# Shaping an antibody interface against DNA polymerase III subunit chi

The surface this antibody Fv covers on DNA polymerase III subunit chi centres on a helix lined with charged and polar side chains. An exposed tryptophan sits at one end, and a partly hydrophobic patch lies beside the other.

Target: MTRIDFHLNVSDHLLYTCRLIRKAYGSGLKIVCYSTRPEVLENLDKLLWTFSEEDFLPHVLSGHPGVADTPIVLTDKADDISHYDLLINLDEQWPPFFARFERLVEIVGTDESNKALARQRYKFYKERGYPLNTFDRATA

Starting antibody: VH: EVKLLESGGGLVQPGGSQKLSCAASGFTFSKYFMSWVRQAPGKGLEWIGEIRPGDGTINYTPSLKDKFIISRDNAKNTLYLQMSKVRSEDTALYYCARSLAYGMDYWGQGTTLTVSS VL: DIVMTQAAFSNPVTLGTSASISCRSSKSFSPSYGPIELYWYLQKPGQSPQLLIYQLSKRASGVPDRFSSSGSGTDFTLRISRVEAEDVGVYYCAQLLNFKYTFGGGTKLEIK

Backbone model:
């Protein structure tokens, strides 16, 4: 059953996501990042290219012919993705395919509208019996 | 020091073709998205498009994609803008810019294209 | 398609006082996740544009804290709290949506 971790009070969602991807990739995990907002995926793509001078984090957007062979995938849909290790949600809605994954990470910002929507997703997962953990990043 | 230098502007007849260049230095060009932006005389800024480093995927302003071809040569640290069937409305100052997740942080000085019959 | 609308001129201001520059989007932009992708650029006379503000309210490197930006929905404002002579130029807002940057028409800051 998918384990779901909420990372709360994150001040820079995309930079935090890059750090998480680097750690997970270094541990041998395959990662999927989900958003329905094209600008979020575009900005994450740009950050992954320039985030670390020393590292190359191999990644593609969904629809690219190399999706199956690439450990990091940025997507707005489930099509042609067989990764199952780690899903990172960067959207206001839960990813409809989240249950395929061993782990889901929810990243929650500092503003009230973001927190309110995250509470709705937390309630959704809790009512369905998924294992939930929370981590407060306000001091990180 | 990040530097961007555009060249290849000048006078072009209507219906002609032109290729602009942007020479980059002071950063790892092959890791960055690059954009073209133009400014017609006395007018505002118009984003033309950008090119992705790895696979060279290009995002254009939709109304402009049939007119322009953006390309890059990472071995020469050079960004290109190919124009075809130019019209007087294409008269402008053409900038290249380095694109980040957080906007276009470095701009060249621009090169002027003048379309005149 | 999105249209970003700016008045061509600001209300003239006295040096050392505050100025406000408005930008309006034709489409409401209220993201539930992530930052508002609104940007401000300054083009000083005879110069290339320079980035001032990214993602609504974040200042680019080297930009003084007297520049601030806020807004939501369709209405956005750049504020300059102690206008200096070097602030003269044209201020452009821009929005990133659907892989496209769209610039406003620019607002020229005028000094009395």
């Amino acid at each position: 059953m998918t384990r779901i971790d909420f990372h709360l009070n994150v001040s820079d969602h995309l930079l935090y996501t890059c750090r998480l991807i680097r750690k997970a990739y270094g541990s041998g995990l395959k990662i999927v990042c989900y958003s329905t907002r094209p600008e979020v995926l575009e900005n994450l793509d740009k950050l992954l290219w320039t985030f670390s001078e020393e590292d190359f984090l191999p990644h593609v957007l969904s629809g690219h012919p190399g999706v199956a062979d690439t450990p990091i995938v940025l997507t707005d849909k489930a099509d042609d993705i067989s990764h199952y290790d780690l899903l990172i949600n960067l959207d206001e809605q839960w990813p409809p395919f989240f249950a395929r994954f061993e782990r889901l990470v929810e990243i929650v910002g500092t503003d009230e509208s973001n927190k309110a929507l995250a509470r709705q997703r937390y309630k959704f997962y809790k009512e369905r019996g998924y294992p939930l953990n929370t981590f407060d990043r306000a001091t990180a | 020091e990040v530097k961007l230098l555009e060249s290849g502007g000048g006078l072009v007849q209507p219906g002609g073709s032109q290729k602009l260049s942007c020479a980059a230095s002071g950063f790892t060009f092959s890791k960055y998205f690059m954009s073209w932006v133009r400014q017609a005389p006395g007018k505002g800024l118009e984003w033309i498009g950008e090119i992705r480093p790895g696979d060279g995927t290009i995002n254009y302003t939709p109304s402009l994609k049939d007119k322009f071809i953006i390309s890059r040569d990472n071995a020469k640290n050079t960004l290109y803008l190919q124009m075809s069937k130019v019209r007087s409305e294409d008269t402008a100052l053409y900038y290249c810019a380095r694109s980040l997740a957080y906007g276009m942080d470095y701009w060249g000085q621009g090169t002027t294209l003048t379309v005149s019959s | 398609d999105i249209v970003m609308t700016q008045a061509a001129f600001s209300n003239p201001v006295t040096l050392g006082t505050s100025a406000s520059i408005s930008c309006r989007s034709s489409k409401s932009f209220s993201p539930s996740y992530g930052p508002i992708e609104l940007y401000w650029y300054l083009q000083k006379p005879g110069q290339s544009p320079q980035l001032l503000i990214y993602q609504l309210s974040k200042r680019a490197s080297g930009v003084p804290d007297r520049f601030s930006s806020s807004g939501s929905g369709t209405d956005f404002t750049l504020r300059i709290s102690r206008v200096e002579a070097e602030d003269v130029g044209v201020y452009y807002c821009a929005q990133l949506l659907n892989f496209k940057y769209t610039f406003g028409g620019g607002t020229k800051l005028e000094i009395k």

All structures and binding changes described here are predictions from a computational model, not experimental observations. Residues are numbered sequentially along each chain, without an antibody numbering scheme.

## The central helix and the patch under CDR-L1

The first variant is heavy-chain Glu50→Asp + Leu100→Tyr. Glu50 forms a salt bridge with target Lys46 while lying near the like-charged target Glu42, and Leu100 only grazes that lysine. The pair is predicted to impair binding, so the starting antibody remains the working design. Asp50 keeps both charge interactions, and Tyr100 reaches target Thr50. These contacts do not explain the setback.

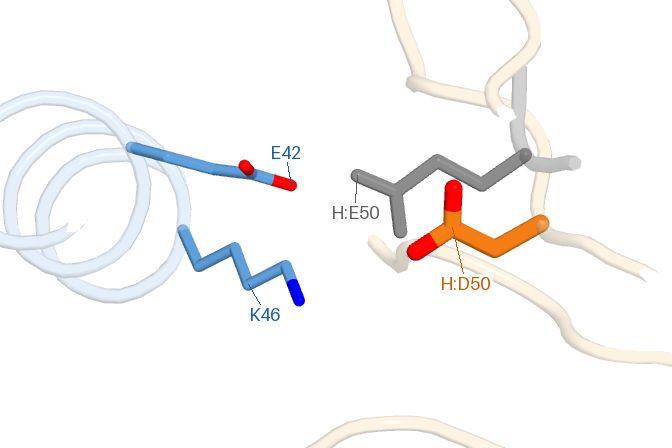
Heavy-chain Glu50→Asp is shown with the old side chain in gray, the new one in orange, and target Glu42 and Lys46 in blue. These views use one predicted model apiece and draw its polar contacts as dashes; the text goes by what most predictions agree on, which may be fewer bonds.

Next is light-chain Tyr33→Phe + Phe99→Val. Tyr33 rests against target His13, Leu90 and Asp91, hydrogen-bonds to the backbone of target Ile107, and bonds through its own backbone to target Arg37. Phe99 covers target Pro38 and Glu42. This variant comes out ahead in the prediction, and both swaps are kept.

Light-chain Phe33 retains the His13, Leu90 and Arg37 contacts, and Val99 covers the same pair as before. Elsewhere, heavy-chain Lys31 loses its bond to the target Trp49 backbone, and light-chain Pro31 leaves target Arg37. The patch may prefer a ring without a hydroxyl, which is costly to strip of water, but neither swap is tested alone here.

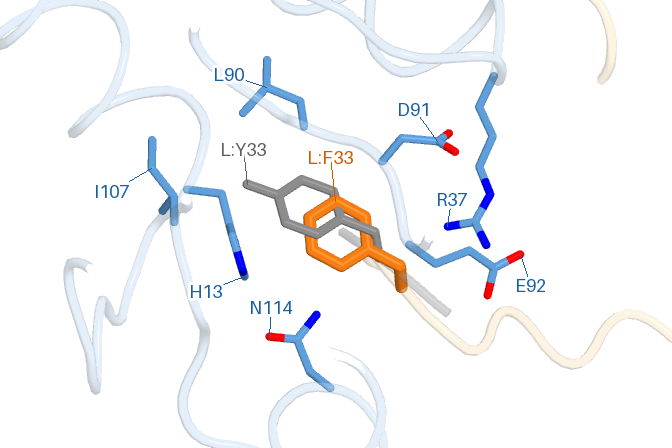
Light-chain Tyr33→Phe appears among target His13, Arg37, Leu90, Asp91 and Ile107.

## CDR-H3 beside target Lys46

Heavy-chain Leu100→Thr changes only the residue that grazes target Lys46. It is predicted to be beneficial and joins the working design. Threonine makes no more contact than leucine does, so the reason may be indirect, such as a small, branched side chain suiting the loop's shape.

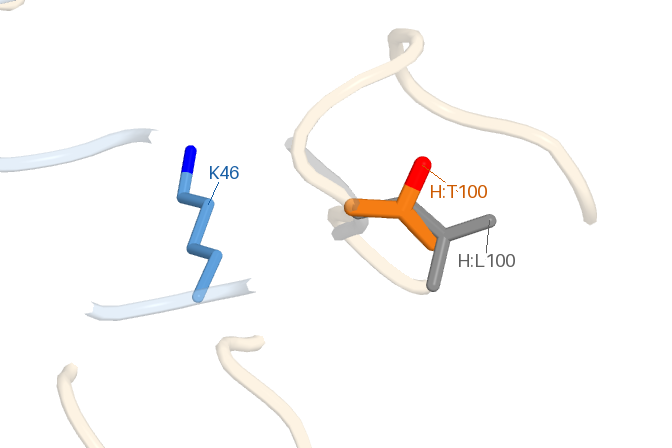
Heavy-chain Leu100→Thr is drawn beside target Lys46.

Heavy-chain Thr100→Asp + light-chain Phe29→Trp alters that position again, along with a ring that skims target Arg37 and Glu39. The variant comes out far behind in the prediction and is dropped. The model finds no reliable binding arrangement, leaving no contacts to interpret. A partly buried charge or an oversized ring could disturb the loops.

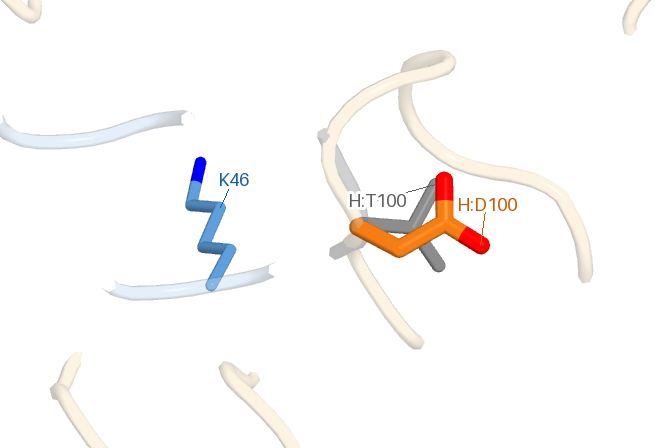
Heavy-chain Thr100→Asp is overlaid on the working design's pose near target Lys46.

In heavy-chain Ser99→Lys + light-chain Leu97→Ile, the original residues just brush target Lys46 and Glu39, respectively. The combination is predicted to impair binding severely and is discarded. Its placement on the target is uncertain. A long, positive side chain near target Lys46 could cause crowding and repulsion, though the isoleucine may also contribute.

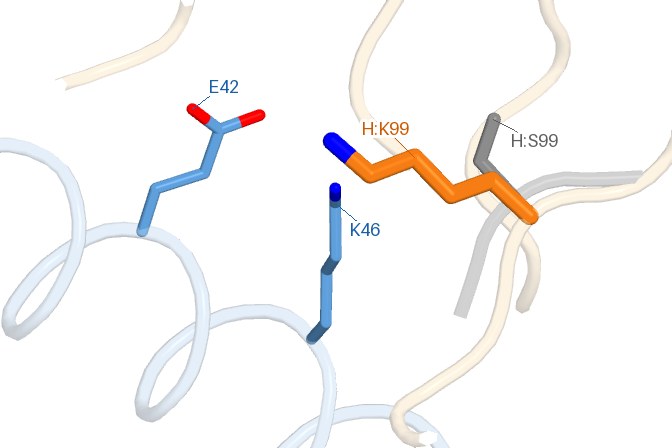
Heavy-chain Ser99→Lys is superimposed on the working design's pose beside target Glu42 and Lys46.

## Around target Asp45 and Trp49

Heavy-chain Arg52→Val replaces a residue that forms a salt bridge with target Asp45 and lies against target Trp49. This is predicted to be strongly deleterious, so arginine stays. No dependable complex emerges. Valine has neither the charge nor the reach of arginine, which probably costs both interactions.

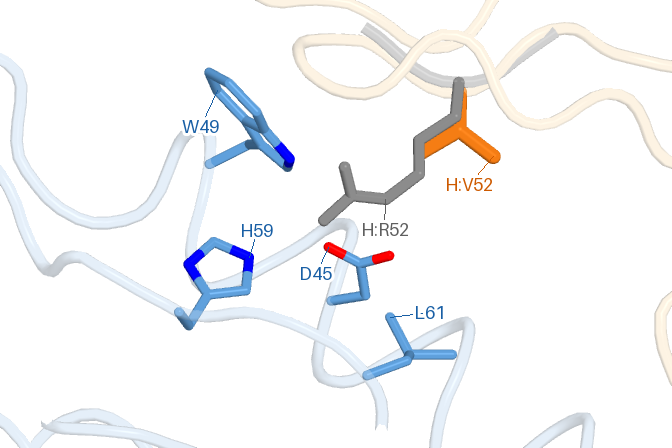
Heavy-chain Arg52→Val is laid onto the working design's pose with target Asp45, Trp49, His59 and Leu61.

Nearby lies heavy-chain Phe33→Trp + Gly54→Asp. In the working design, Phe33 contacts target Glu42, Asp45 and Lys46, while Gly54 hardly reaches target Trp49. The pair is predicted to improve binding, and both swaps are carried forward.

Trp33 keeps the old contacts, extends to target Leu61 and hydrogen-bonds to target Asp45. Asp54 meets target Trp49 and hydrogen-bonds to target His64. Heavy-chain Arg52 also settles against target Asp45 and bonds to the target His59 backbone, while heavy-chain Thr57 reaches target Leu61. An indole plausibly suits this spot because it offers both a broad face and an NH donor for the carboxylate.

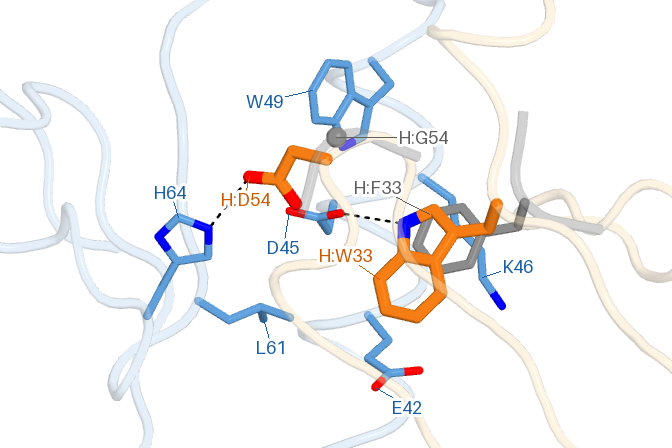
Heavy-chain Phe33→Trp + Gly54→Asp is shown with target Glu42, Asp45, Lys46, Trp49, Leu61 and His64.

Heavy-chain Ser30→Trp + light-chain Glu37→Trp introduces two large rings. Ser30 is at the fringe of target Trp49, and Glu37 hydrogen-bonds to target Asn43. The change is predicted to be roughly neutral and is not adopted. Heavy-chain Trp30 leans on target Trp49, and light-chain Trp37 spreads over target Leu14, Glu39, Val40 and Asn43. The added packing may be offset by losing the hydrogen bond and the contact between heavy-chain Thr57 and target Leu61.

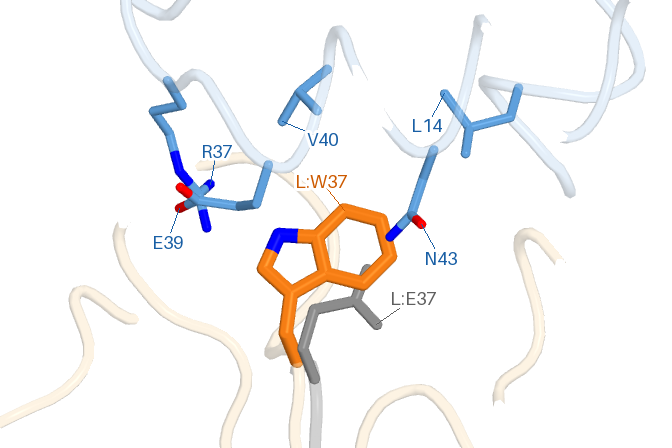
Light-chain Glu37→Trp appears with target Leu14, Arg37, Glu39, Val40 and Asn43.

Heavy-chain Trp33→Phe restores the original ring where tryptophan spans target Glu42, Asp45, Lys46 and Leu61. It comes out far behind in the prediction, and tryptophan stays. Phenylalanine touches only target Lys46. Heavy-chain Arg52 loses its packing against target Asp45 and Trp49 and its bond to target His59, although light-chain Phe33 picks up target Asp91. Since heavy-chain Asp54 is still present, this isolates the tryptophan's value, which seems to include bracing the arginine.

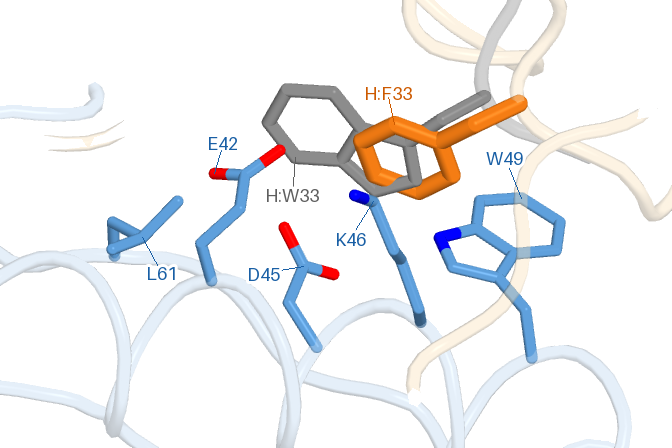
Heavy-chain Trp33→Phe is drawn against target Glu42, Asp45, Lys46, Trp49 and Leu61.

## The light chain over target Pro38 and Glu42

Light-chain Val99→Phe reverts the residue covering target Pro38 and Glu42. It comes out about level in the prediction, so valine remains. Phenylalanine covers the same pair, while heavy-chain Trp33 and Asn59 lose contacts with target Glu42 and heavy-chain Thr57 leaves target Leu61. Either side chain seems acceptable, hinting that light-chain Tyr33→Phe drives the gain from their earlier pairing.

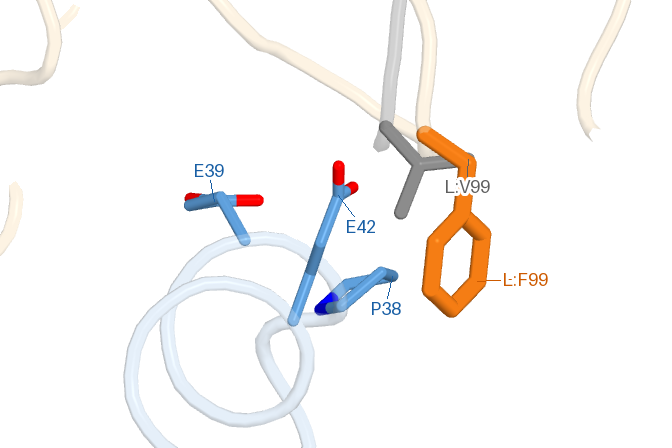
Light-chain Val99→Phe is shown beside target Pro38, Glu39 and Glu42.

Light-chain Glu37→Asn + Val99→Phe combines that reversion with a swap of the residue hydrogen-bonded to target Asn43. It is predicted to be deleterious and is set aside. Asn37 keeps the bond, Phe99 keeps its partners, and light-chain Leu96 gains target Glu42. However, heavy-chain Trp33 loses target Glu42 and Leu61, and heavy-chain Thr57 also loses that leucine. Because the reversion alone is about neutral, suspicion falls on asparagine or the combination. Lost charge is an incomplete explanation, since the variant with tryptophan here holds level.

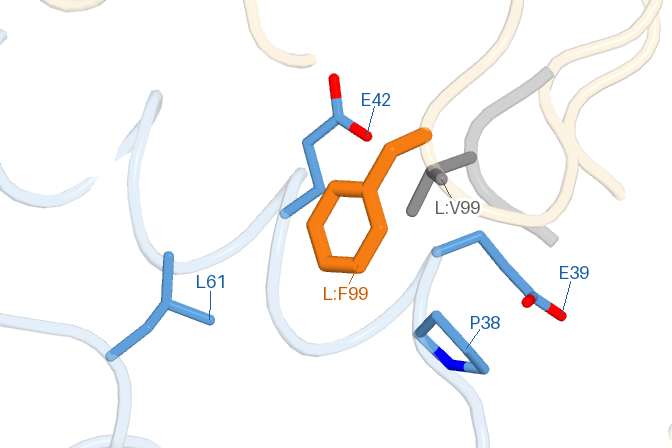
Light-chain Val99→Phe appears with target Pro38, Glu39, Glu42 and Leu61.

Light-chain Ser30→Ala + Val99→Phe pairs the reversion with a change at a serine that has no stable target contact. This variant comes out behind in the prediction and is not kept. Ala30 likewise makes no lasting contact, and Phe99 covers its usual pair. Light-chain Asn98 loses its backbone hydrogen bond to target Glu39, and heavy-chain Thr57 again leaves target Leu61. Serine may help shape CDR-L1, though the contacts do not establish that.

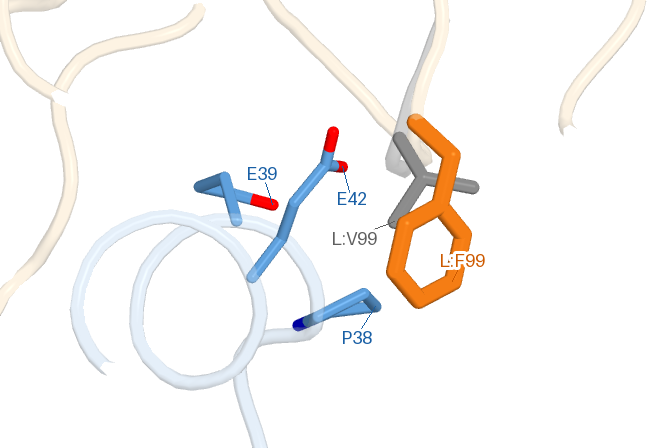
Target Pro38, Glu39 and Glu42 are drawn around light-chain Val99→Phe.

## CDR-H1 against the central helix

Heavy-chain Trp33→Phe + Ile58→Val changes the ring bonded to target Asp45 and an isoleucine with no consistent target contact. The pair is predicted to impair binding and is rejected. Heavy-chain Phe33 again touches only target Lys46, Arg52 loses the same contacts, and Val58 adds none. New hydrogen bonds join heavy-chain Tyr102 to target Asp12 and the light-chain Pro35 backbone to target Arg37. These may explain why the penalty is smaller than for the ring swap alone.

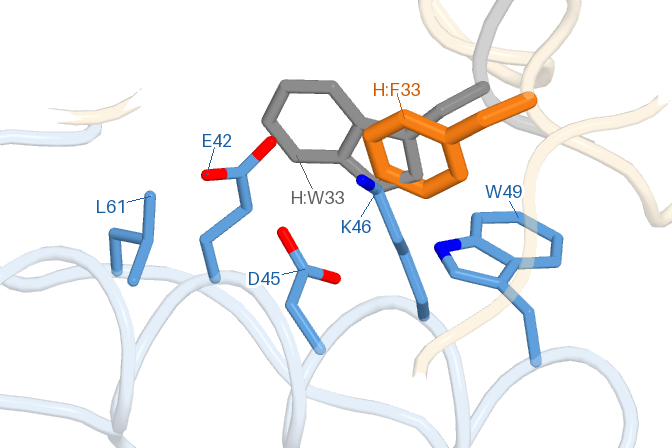
Heavy-chain Trp33→Phe is shown among target Glu42, Asp45, Lys46, Trp49 and Leu61.

Heavy-chain Trp33→Phe + light-chain Val99→Phe restores two original residues, at the sites facing target Asp45 and Pro38, respectively. It is predicted to be strongly deleterious, leaving the working design unchanged. Light-chain Phe99 keeps its partners, but the network around heavy-chain Arg52 thins again, and new light-chain contacts with target Asp91 and Glu39 do not compensate. The single reversions point to the missing tryptophan as the main cause.

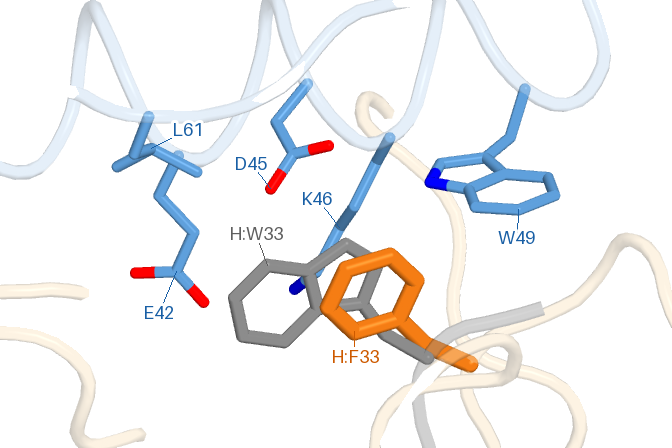
Target Glu42, Asp45, Lys46, Trp49 and Leu61 surround heavy-chain Trp33→Phe.

Heavy-chain Trp33→Ser puts a small polar residue in place of the ring that bridges the helix and target Leu61. It comes out far behind in the prediction and is dropped. The model cannot place this antibody reliably. Serine can donate a hydrogen bond, but is probably too short to reach target Asp45 or fill the space.

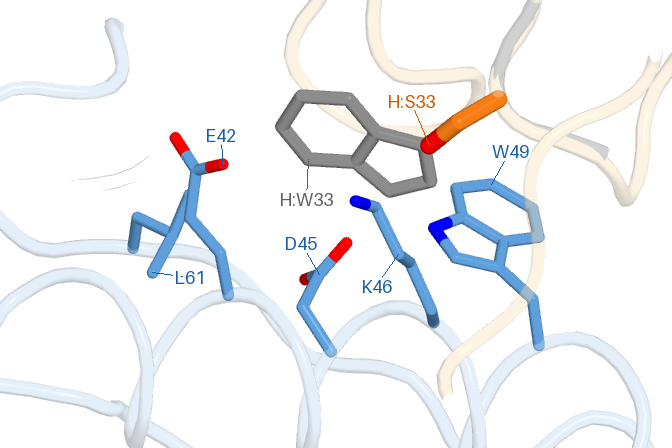
Heavy-chain Trp33→Ser is overlaid on the working design's pose with target Glu42, Asp45, Lys46, Trp49 and Leu61.

## The interface as a whole

The best design carries heavy-chain Phe33→Trp + Gly54→Asp + Leu100→Thr and light-chain Tyr33→Phe + Phe99→Val. It comes out far ahead of the starting antibody in the prediction, with a confidently modelled interface.

Final antibody: VH: EVKLLESGGGLVQPGGSQKLSCAASGFTFSKYWMSWVRQAPGKGLEWIGEIRPDDGTINYTPSLKDKFIISRDNAKNTLYLQMSKVRSEDTALYYCARSTAYGMDYWGQGTTLTVSS VL: DIVMTQAAFSNPVTLGTSASISCRSSKSFSPSFGPIELYWYLQKPGQSPQLLIYQLSKRASGVPDRFSSSGSGTDFTLRISRVEAEDVGVYYCAQLLNVKYTFGGGTKLEIK

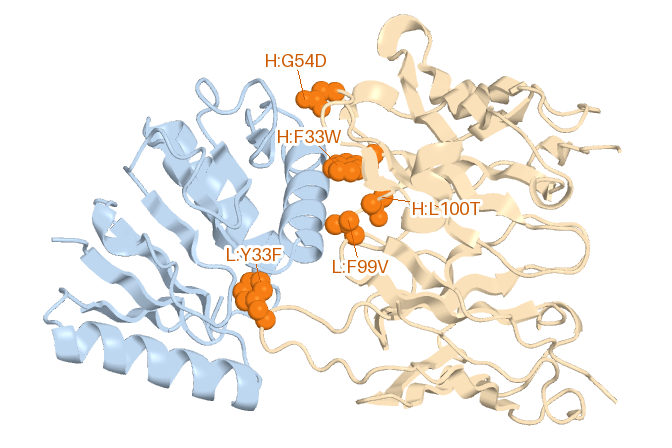
The final complex shows the target in pale blue and the antibody in pale orange, with side chains that differ from the start as orange spheres.

The predictions favor a core of heavy-chain Trp33 and Arg52, which give target Asp45 a broad aromatic hydrogen-bond donor and a long positive partner. Heavy-chain Glu50 pairs with target Lys46, and heavy-chain Asp54 with target His64, though neither acid is tested alone. Threonine is preferred to leucine at heavy-chain position 100. On the light chain, phenylalanine appears to suit position 33 against target His13, Val40 and Leu90, while position 99 accepts valine or phenylalanine.

The predictions argue most clearly against shrinking either core residue. Paired swaps also suggest avoiding new charges at heavy-chain positions 99 and 100, and leaving light-chain Phe29, Ser30 and Glu37 as they are. Adding large rings at the edges increases contact without necessarily improving predicted binding.